The target is a DUF4431 domain-containing protein from Sutterellaceae, possibly a single domain of it.

Target sequence: MYRWLLAGLLGLTFTLSASAATYRYGTPVSVTGTLGSRQGVDCCNMGKEEVVEFPAIILDHPINTIPADRQDEEGPVNGVLIMQLVMGNDSQWKFYKNNQGHRARLTCSMFVAQTGHHLTQVLCNVDSMKKASPKDTFR

Starting nanobody, numbered sequentially along the chain: EVQLVESGGGLVQAGGSLRLSCAASGSISNIKEIGWYRQAPGKQRVVVASIASDGGIEYSNSVKGRFTISRDNAKNTVYLQMNSLKPEDTAVYYCWLYLPTNREYWGQGTQVTVSS

Co-folded model of the target and the binder:
Amino acid sequence: MYRWLLAGLLGLTFTLSASAATYRYGTPVSVTGTLGSRQGVDCCNMGKEEVVEFPAIILDHPINTIPADRQDEEGPVNGVLIMQLVMGNDSQWKFYKNNQGHRARLTCSMFVAQTGHHLTQVLCNVDSMKKASPKDTFR
Amino acid sequence: EVQLVESGGGLVQAGGSLRLSCAASGSISNIKEIGWYRQAPGKQRVVVASIASDGGIEYSNSVKGRFTISRDNAKNTVYLQMNSLKPEDTAVYYCWLYLPTNREYWGQGTQVTVSS
């Protein structure tokens, strides 16, 4: 009897992600994903373009982002999977460099690209970073 | 290590003026762009004004004609003169700078509060 219950409980770990979570810009939120650099084209005011690597989080699941204020000119963005990271200090940069390829949990204040140095539509202004639980290692 | 230190924030009545300063220090050779962002409560962080390495200056539409950005290269300091302040200008103002290799740094912010 209890063996059937254990098997049934293990068989019910089906994740239901029918819709992406929605977050407002500017509010600190927790996101989970894998740290890793991407390439993009950086643009300066002098018209010189440069291929650069930028720090990013590749989210475990796509999210949606919406304005906090209805008067904001910046519209919603659906299906955000990758965000460029803005690290506030060298210790966050050190954490990033030491943890590329690993899952992390970040607290982000998200915002829409403001300059030609912003290479994803939505960016994570990083408040904090830590290693995530390696949930996928159970598979 | 890069350090950005903002100063000059405070409480001011509508129509008043403030001057913000940001001193940059540390490993800051070859600054590509420097400027100011702001974040109002419950809103996203947005650009206010910037100076590129070629001397090009940009302002957001909401501050054009009221705010003036300037830079003292000898001191690695950027300034924001804010005139004709409105309650809508109430925000935390962040100095930021952009270095080669996609390194972007932000200060801790200075509060500007404009009372009606």

All structures and binding effects described here were computed, and none is an experimental measurement.

## Candidate 1: Glu104 to Arg

In the nanobody's CDR3, Glu104 rested against the target's Val86 and hydrogen-bonded to its His118. With Arg there, predicted affinity fell sharply, and the complex could not be modelled reliably. The long, positive side chain may have fitted poorly beside these residues. The starting design remained the current lead.

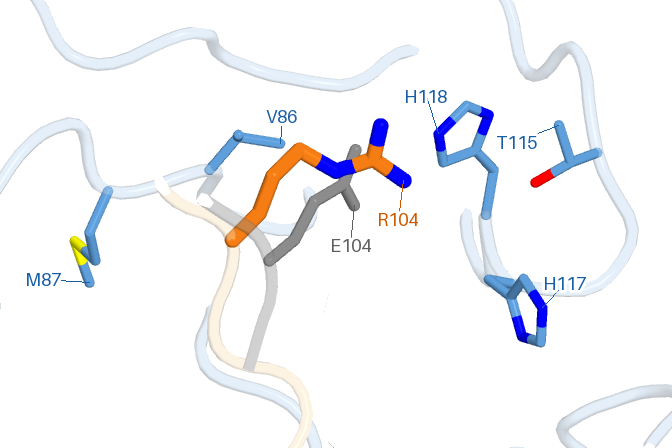
Glu104 to Arg near the target's Val86 and His118, with the old side chain in gray, the new one in orange and target residues in blue. These views use one predicted model apiece and draw its polar contacts as dashes; a bond that most other predictions lack is treated as absent in the text.

## Candidate 2: Tyr98 to Pro

Tyr98, also in CDR3, lay against the target's Asp42 and His117 and made a hydrogen bond to Asp42. The Pro candidate scored far below the current lead. Its placement was uncertain. Proline lacks both the aromatic ring and the hydroxyl, and might also have strained the backbone.

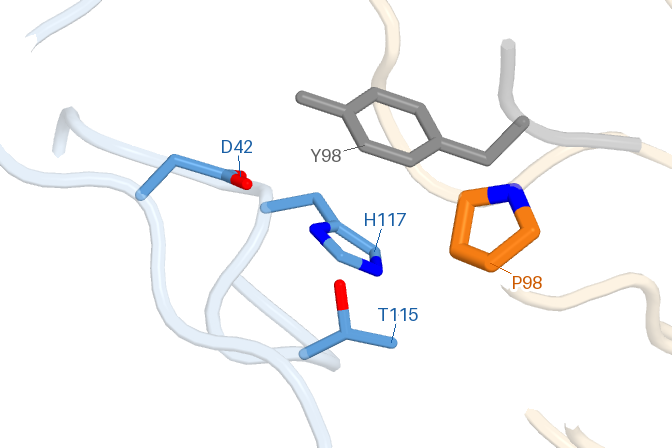
Tyr98 to Pro, laid onto the earlier design's pose, beside the target's Asp42 and His117.

## Candidate 3: Tyr98 to Ala

Ala, which most backbones accept, next replaced the tyrosine that touched the target's Asp42 and His117. This was predicted to impair binding severely. No dependable binding mode emerged, suggesting that the missing side chain mattered even without proline's constraints.

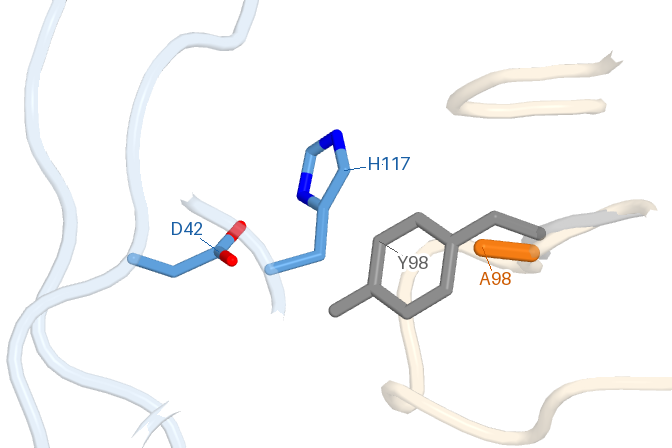
Tyr98 to Ala with the target's Asp42 and His117.

## Candidate 4: Glu33 to Tyr and Tyr98 to Ile

Glu33 in CDR1 hydrogen-bonded to the target's His117, which Tyr98 also touched. Changing them to Tyr and Ile, respectively, lowered predicted affinity greatly and left the docking in doubt. The pair may have disrupted the fit around His117, though their effects could not be separated.

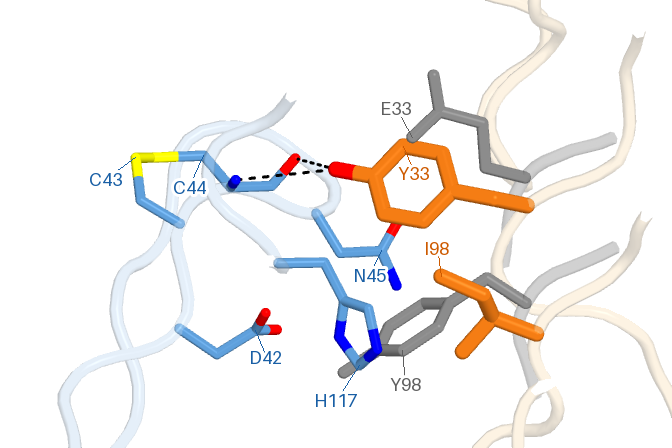
Glu33 to Tyr and Tyr98 to Ile near the target's Asp42, Asn45 and His117.

## Candidate 5: Glu33 to Ala

This replacement trimmed the nanobody's Glu33, a hydrogen-bond partner of the target's His117, to a methyl group. The candidate scored below the current lead. Its interface could not be trusted, but a likely cause was that Ala could not supply glutamate's reach or polarity.

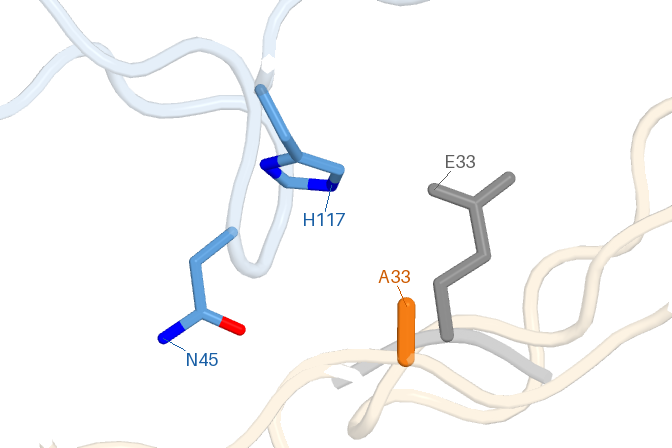
Glu33 to Ala beside the target's Asn45 and His117.

## Candidate 6: Tyr98 to Ser

Ser retained a hydroxyl, the group with which the nanobody's Tyr98 could bond to the target's Asp42. Predicted affinity dropped steeply, and no reliable complex was obtained. A hydroxyl alone seemed insufficient: the ring probably carried it to Asp42 while also covering the target's His117.

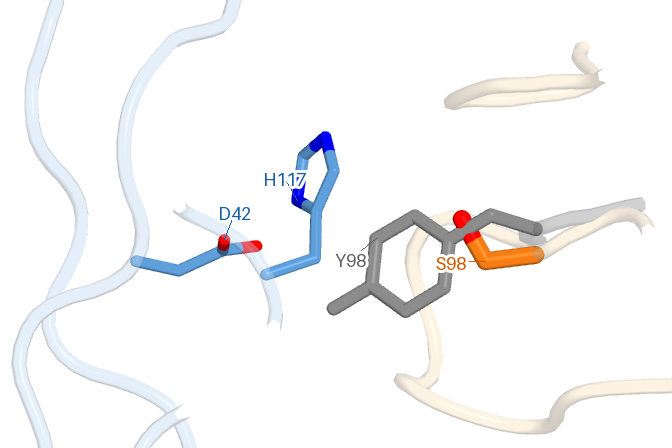
Tyr98 to Ser with the target's Asp42 and His117.

## Candidate 7: Asp54 to Phe

Asp54 in CDR2 sat against the target's Met46. Replacing it with Phe was predicted to impair binding. The model did not settle on a position for the nanobody. Although aromatic rings often pair well with methionine, there may have been too little room here.

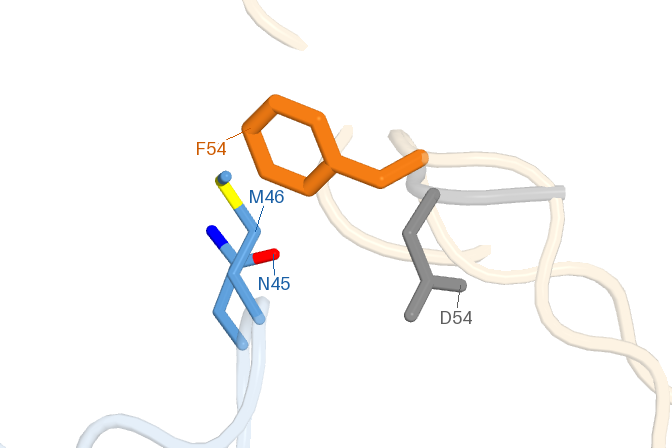
Asp54 to Phe near the target's Asn45 and Met46.

## Candidate 8: Arg103 to Asn

Arg103 in CDR3 formed a salt bridge with the target's Asp90 and leaned on Trp93, but lay near the target's similarly charged Lys97. With Asn, predicted affinity fell.

Asn still touched Trp93 but gave up the salt bridge. The nanobody's Tyr105 lost its hydrogen bond to Asp90, and its Asn102 moved from the target's Phe54 and Gln84 to Val52, while its Glu33 gained packing on His117. The attraction to Asp90 apparently outweighed any repulsion from Lys97.

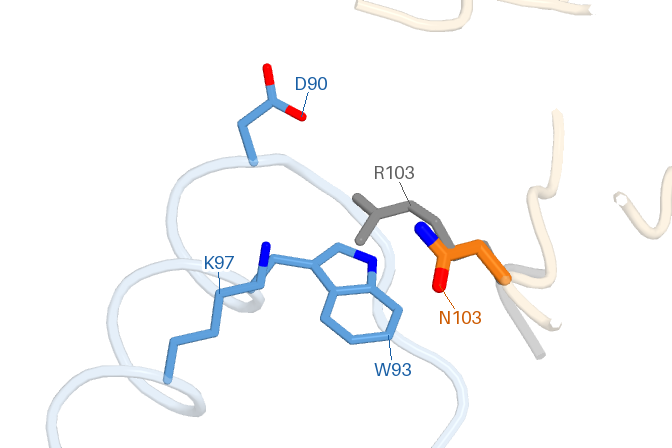
Arg103 to Asn among the target's Asp90, Trp93 and Lys97.

## Candidate 9: Asp54 to Gly

Gly removed the side chain through which the nanobody's Asp54 touched the target's Met46. The candidate scored about level with the current lead, which was kept. Gly made no lasting contact, and a distant hydrogen bond from framework Gln39 to the backbone of the target's Gly26 disappeared. The aspartate probably contributed little in this design.

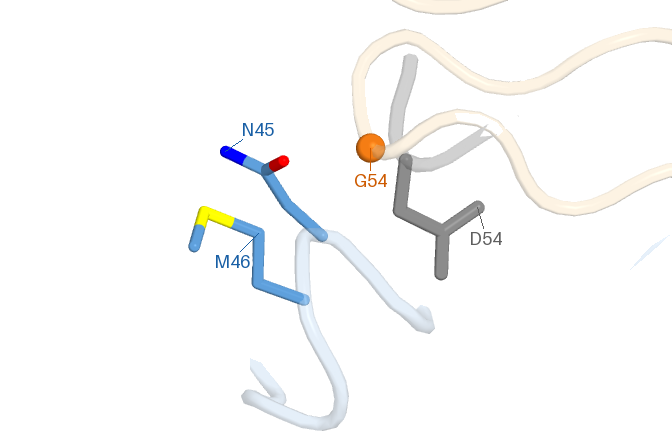
Asp54 to Gly beside the target's Asn45 and Met46.

## Candidate 10: Ser53 to Ala

Ser53 in CDR2 only grazed the target's Met46. Changing it to Ala left predicted affinity essentially unchanged, and the replacement was not retained. Ala brushed Met46 just as lightly, so the hydroxyl seemed dispensable here.

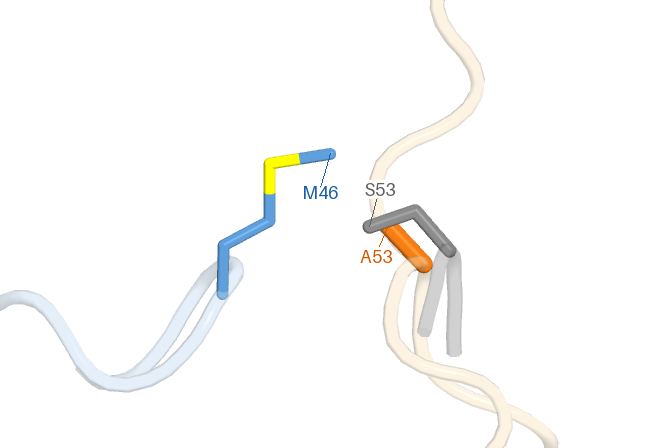
Ser53 to Ala next to the target's Met46.

## Candidate 11: Glu104 to Thr

Short, branched Thr replaced the CDR3 glutamate that contacted the target's Val86 and His118. Predicted affinity rose substantially, and this candidate became the current lead.

Thr104 hydrogen-bonded to the backbone of the target's Met87, and its own backbone bonded to Trp93. Framework Tyr37 now supplied a hydrogen bond to His118, while the backbones of the nanobody's Val2 and Arg45 bonded to the target's Asp90 and Gln114, respectively. The nanobody's Tyr37 and Val47 stopped packing against Gln114, and its Asn102 lost the bond to Gln84. A compact polar residue probably let the loop settle against the target's backbone more easily than the longer Glu or Arg did.

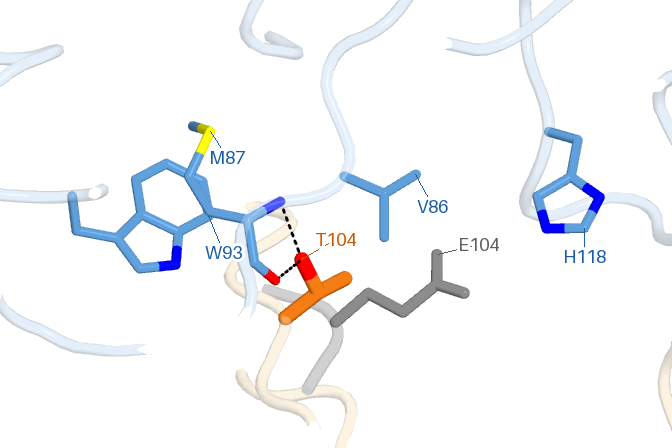
Glu104 to Thr with the target's Val86, Met87, Trp93 and His118.

## Candidate 12: Asp54 to Tyr

With Thr104 carried forward, Tyr replaced the nanobody's Asp54, still resting on the target's Met46. The result scored far below the current lead. Tyr kept the Met46 contact, but Tyr105 in CDR3 lost its packing on the target's Gly88. These contacts did not explain so large a drop, though the poor showing of both Phe and Tyr, with Gly tolerated, suggested that bulk was unwelcome.

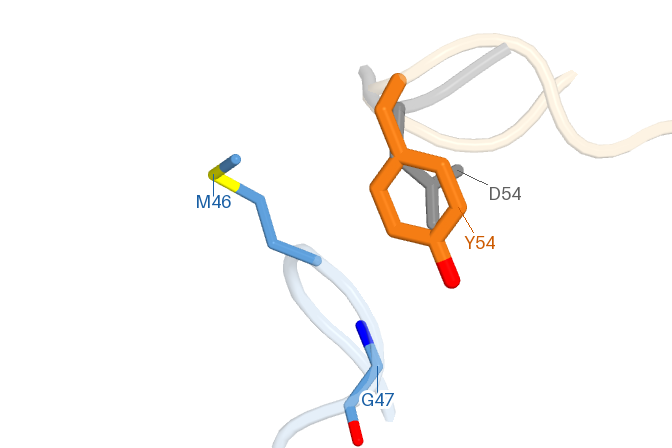
Asp54 to Tyr beside the target's Met46 and Gly47.

## Candidate 13: Lys32 to Arg and Tyr98 to Glu

Lys32 in CDR1 made salt bridges with the target's Asp42 and Glu50, and Tyr98 also bonded to Asp42. Together, Arg32 and Glu98 were predicted to impair binding greatly, leaving no credible arrangement to inspect. Arg preserved the positive charge, whereas Glu removed the ring and may have repelled Asp42. Position 98 was the likelier culprit, but Arg32 was never tested alone.

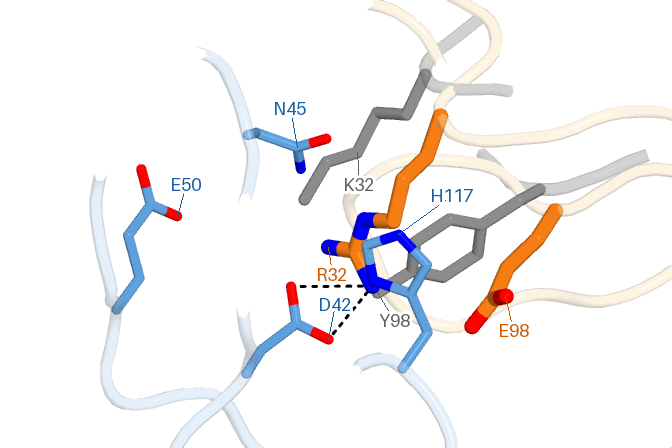
Lys32 to Arg and Tyr98 to Glu near the target's Asp42, Glu50 and His117.

## Candidate 14: Asp54 to Tyr and Asn102 to Arg

The nanobody's Asp54 touched the target's Met46, and Asn102 in CDR3 lay against the target's Phe54. With Tyr and Arg in their places, predicted affinity fell a long way. The modelled orientation was unreliable. Since Tyr54 alone had already caused a large drop, little could be inferred about Arg102.

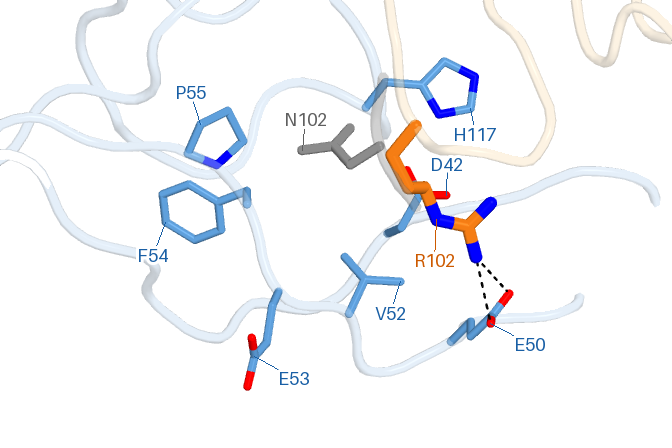
Asn102 to Arg near the target's Glu53, Phe54 and Pro55.

## Candidate 15: Asn102 to Arg and Arg103 to Tyr

These replacements moved the arginine one place along CDR3, altering Asn102, which touched the target's Phe54, and Arg103, which engaged its Asp90 and Trp93. The candidate scored far below the current lead and could not be placed with confidence. Tyr could not form the salt bridge to Asp90, and Arg102 may have crowded Phe54, so either could have been responsible.

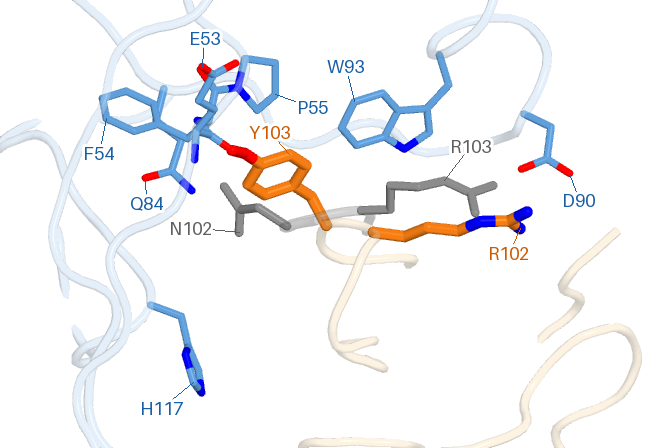
Asn102 to Arg and Arg103 to Tyr with the target's Phe54, Asp90 and Trp93.

## Candidate 16: Glu58 to Asn and Asn102 to Ala

Glu58 in CDR2 had no consistent contact with the target, while Asn102 rested on the target's Phe54. Replacing them with Asn and Ala, respectively, was predicted to improve binding, making this candidate the current lead.

Asn58 likewise made no stable contact, and Ala102 still touched Phe54. The nanobody's Asp54 gained a hydrogen bond to the backbone of the target's Met46, Thr104 packed against Val86, and Arg103 no longer lay close to Lys97. A small nonpolar residue may have suited Phe54, or removing a negative charge may have helped near this acidic site. Neither replacement was tested separately.

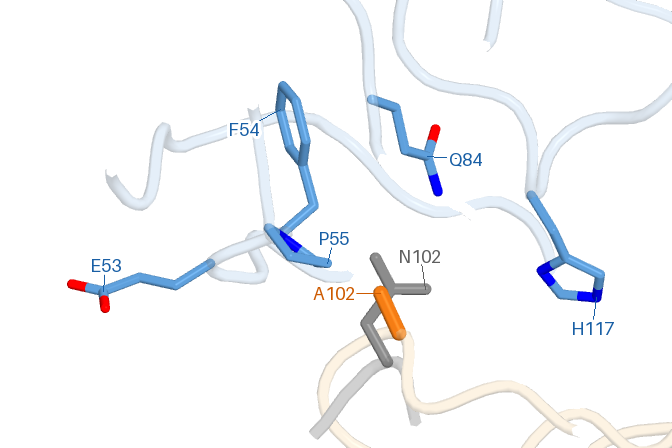
Asn102 to Ala near the target's Phe54, Pro55 and Gln84.

## The final design and what the target favored

Candidate 16 was the best overall, combining Glu58 to Asn, Asn102 to Ala and Glu104 to Thr. It scored far above the starting nanobody, and its interface was predicted with confidence.

Final sequence: EVQLVESGGGLVQAGGSLRLSCAASGSISNIKEIGWYRQAPGKQRVVVASIASDGGINYSNSVKGRFTISRDNAKNTVYLQMNSLKPEDTAVYYCWLYLPTARTYWGQGTQVTVSS

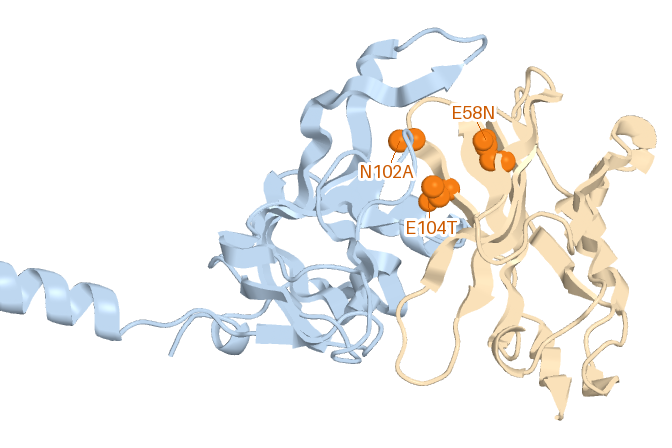
The final complex, with the target in pale blue, the nanobody in pale orange and side chains that differ from the start as orange spheres.

The predictions favored a CDR3 with Tyr98 spanning the target's Asp42 and His117, positive Arg103 against Asp90 and Trp93, and short, polar Thr104 beside Val86 and Met87. In CDR1, they supported keeping Glu33 next to His117. Small Ala102 was compatible with the target's Phe54, although its benefit was seen only alongside Asn58.

Other modelled contacts were not probed individually. The nanobody's Lys32 and Lys43 paired with acidic target residues, its Tyr105 and Trp106 covered the region around Gly88, and its framework Tyr37 and Gln44 bonded to His118 and Glu74, respectively.

On the nanobody, the predictions argued against losing the tyrosine at 98, removing the charge at 103, shortening Glu33 to Ala, or placing Arg at 104 or an aromatic ring at 54.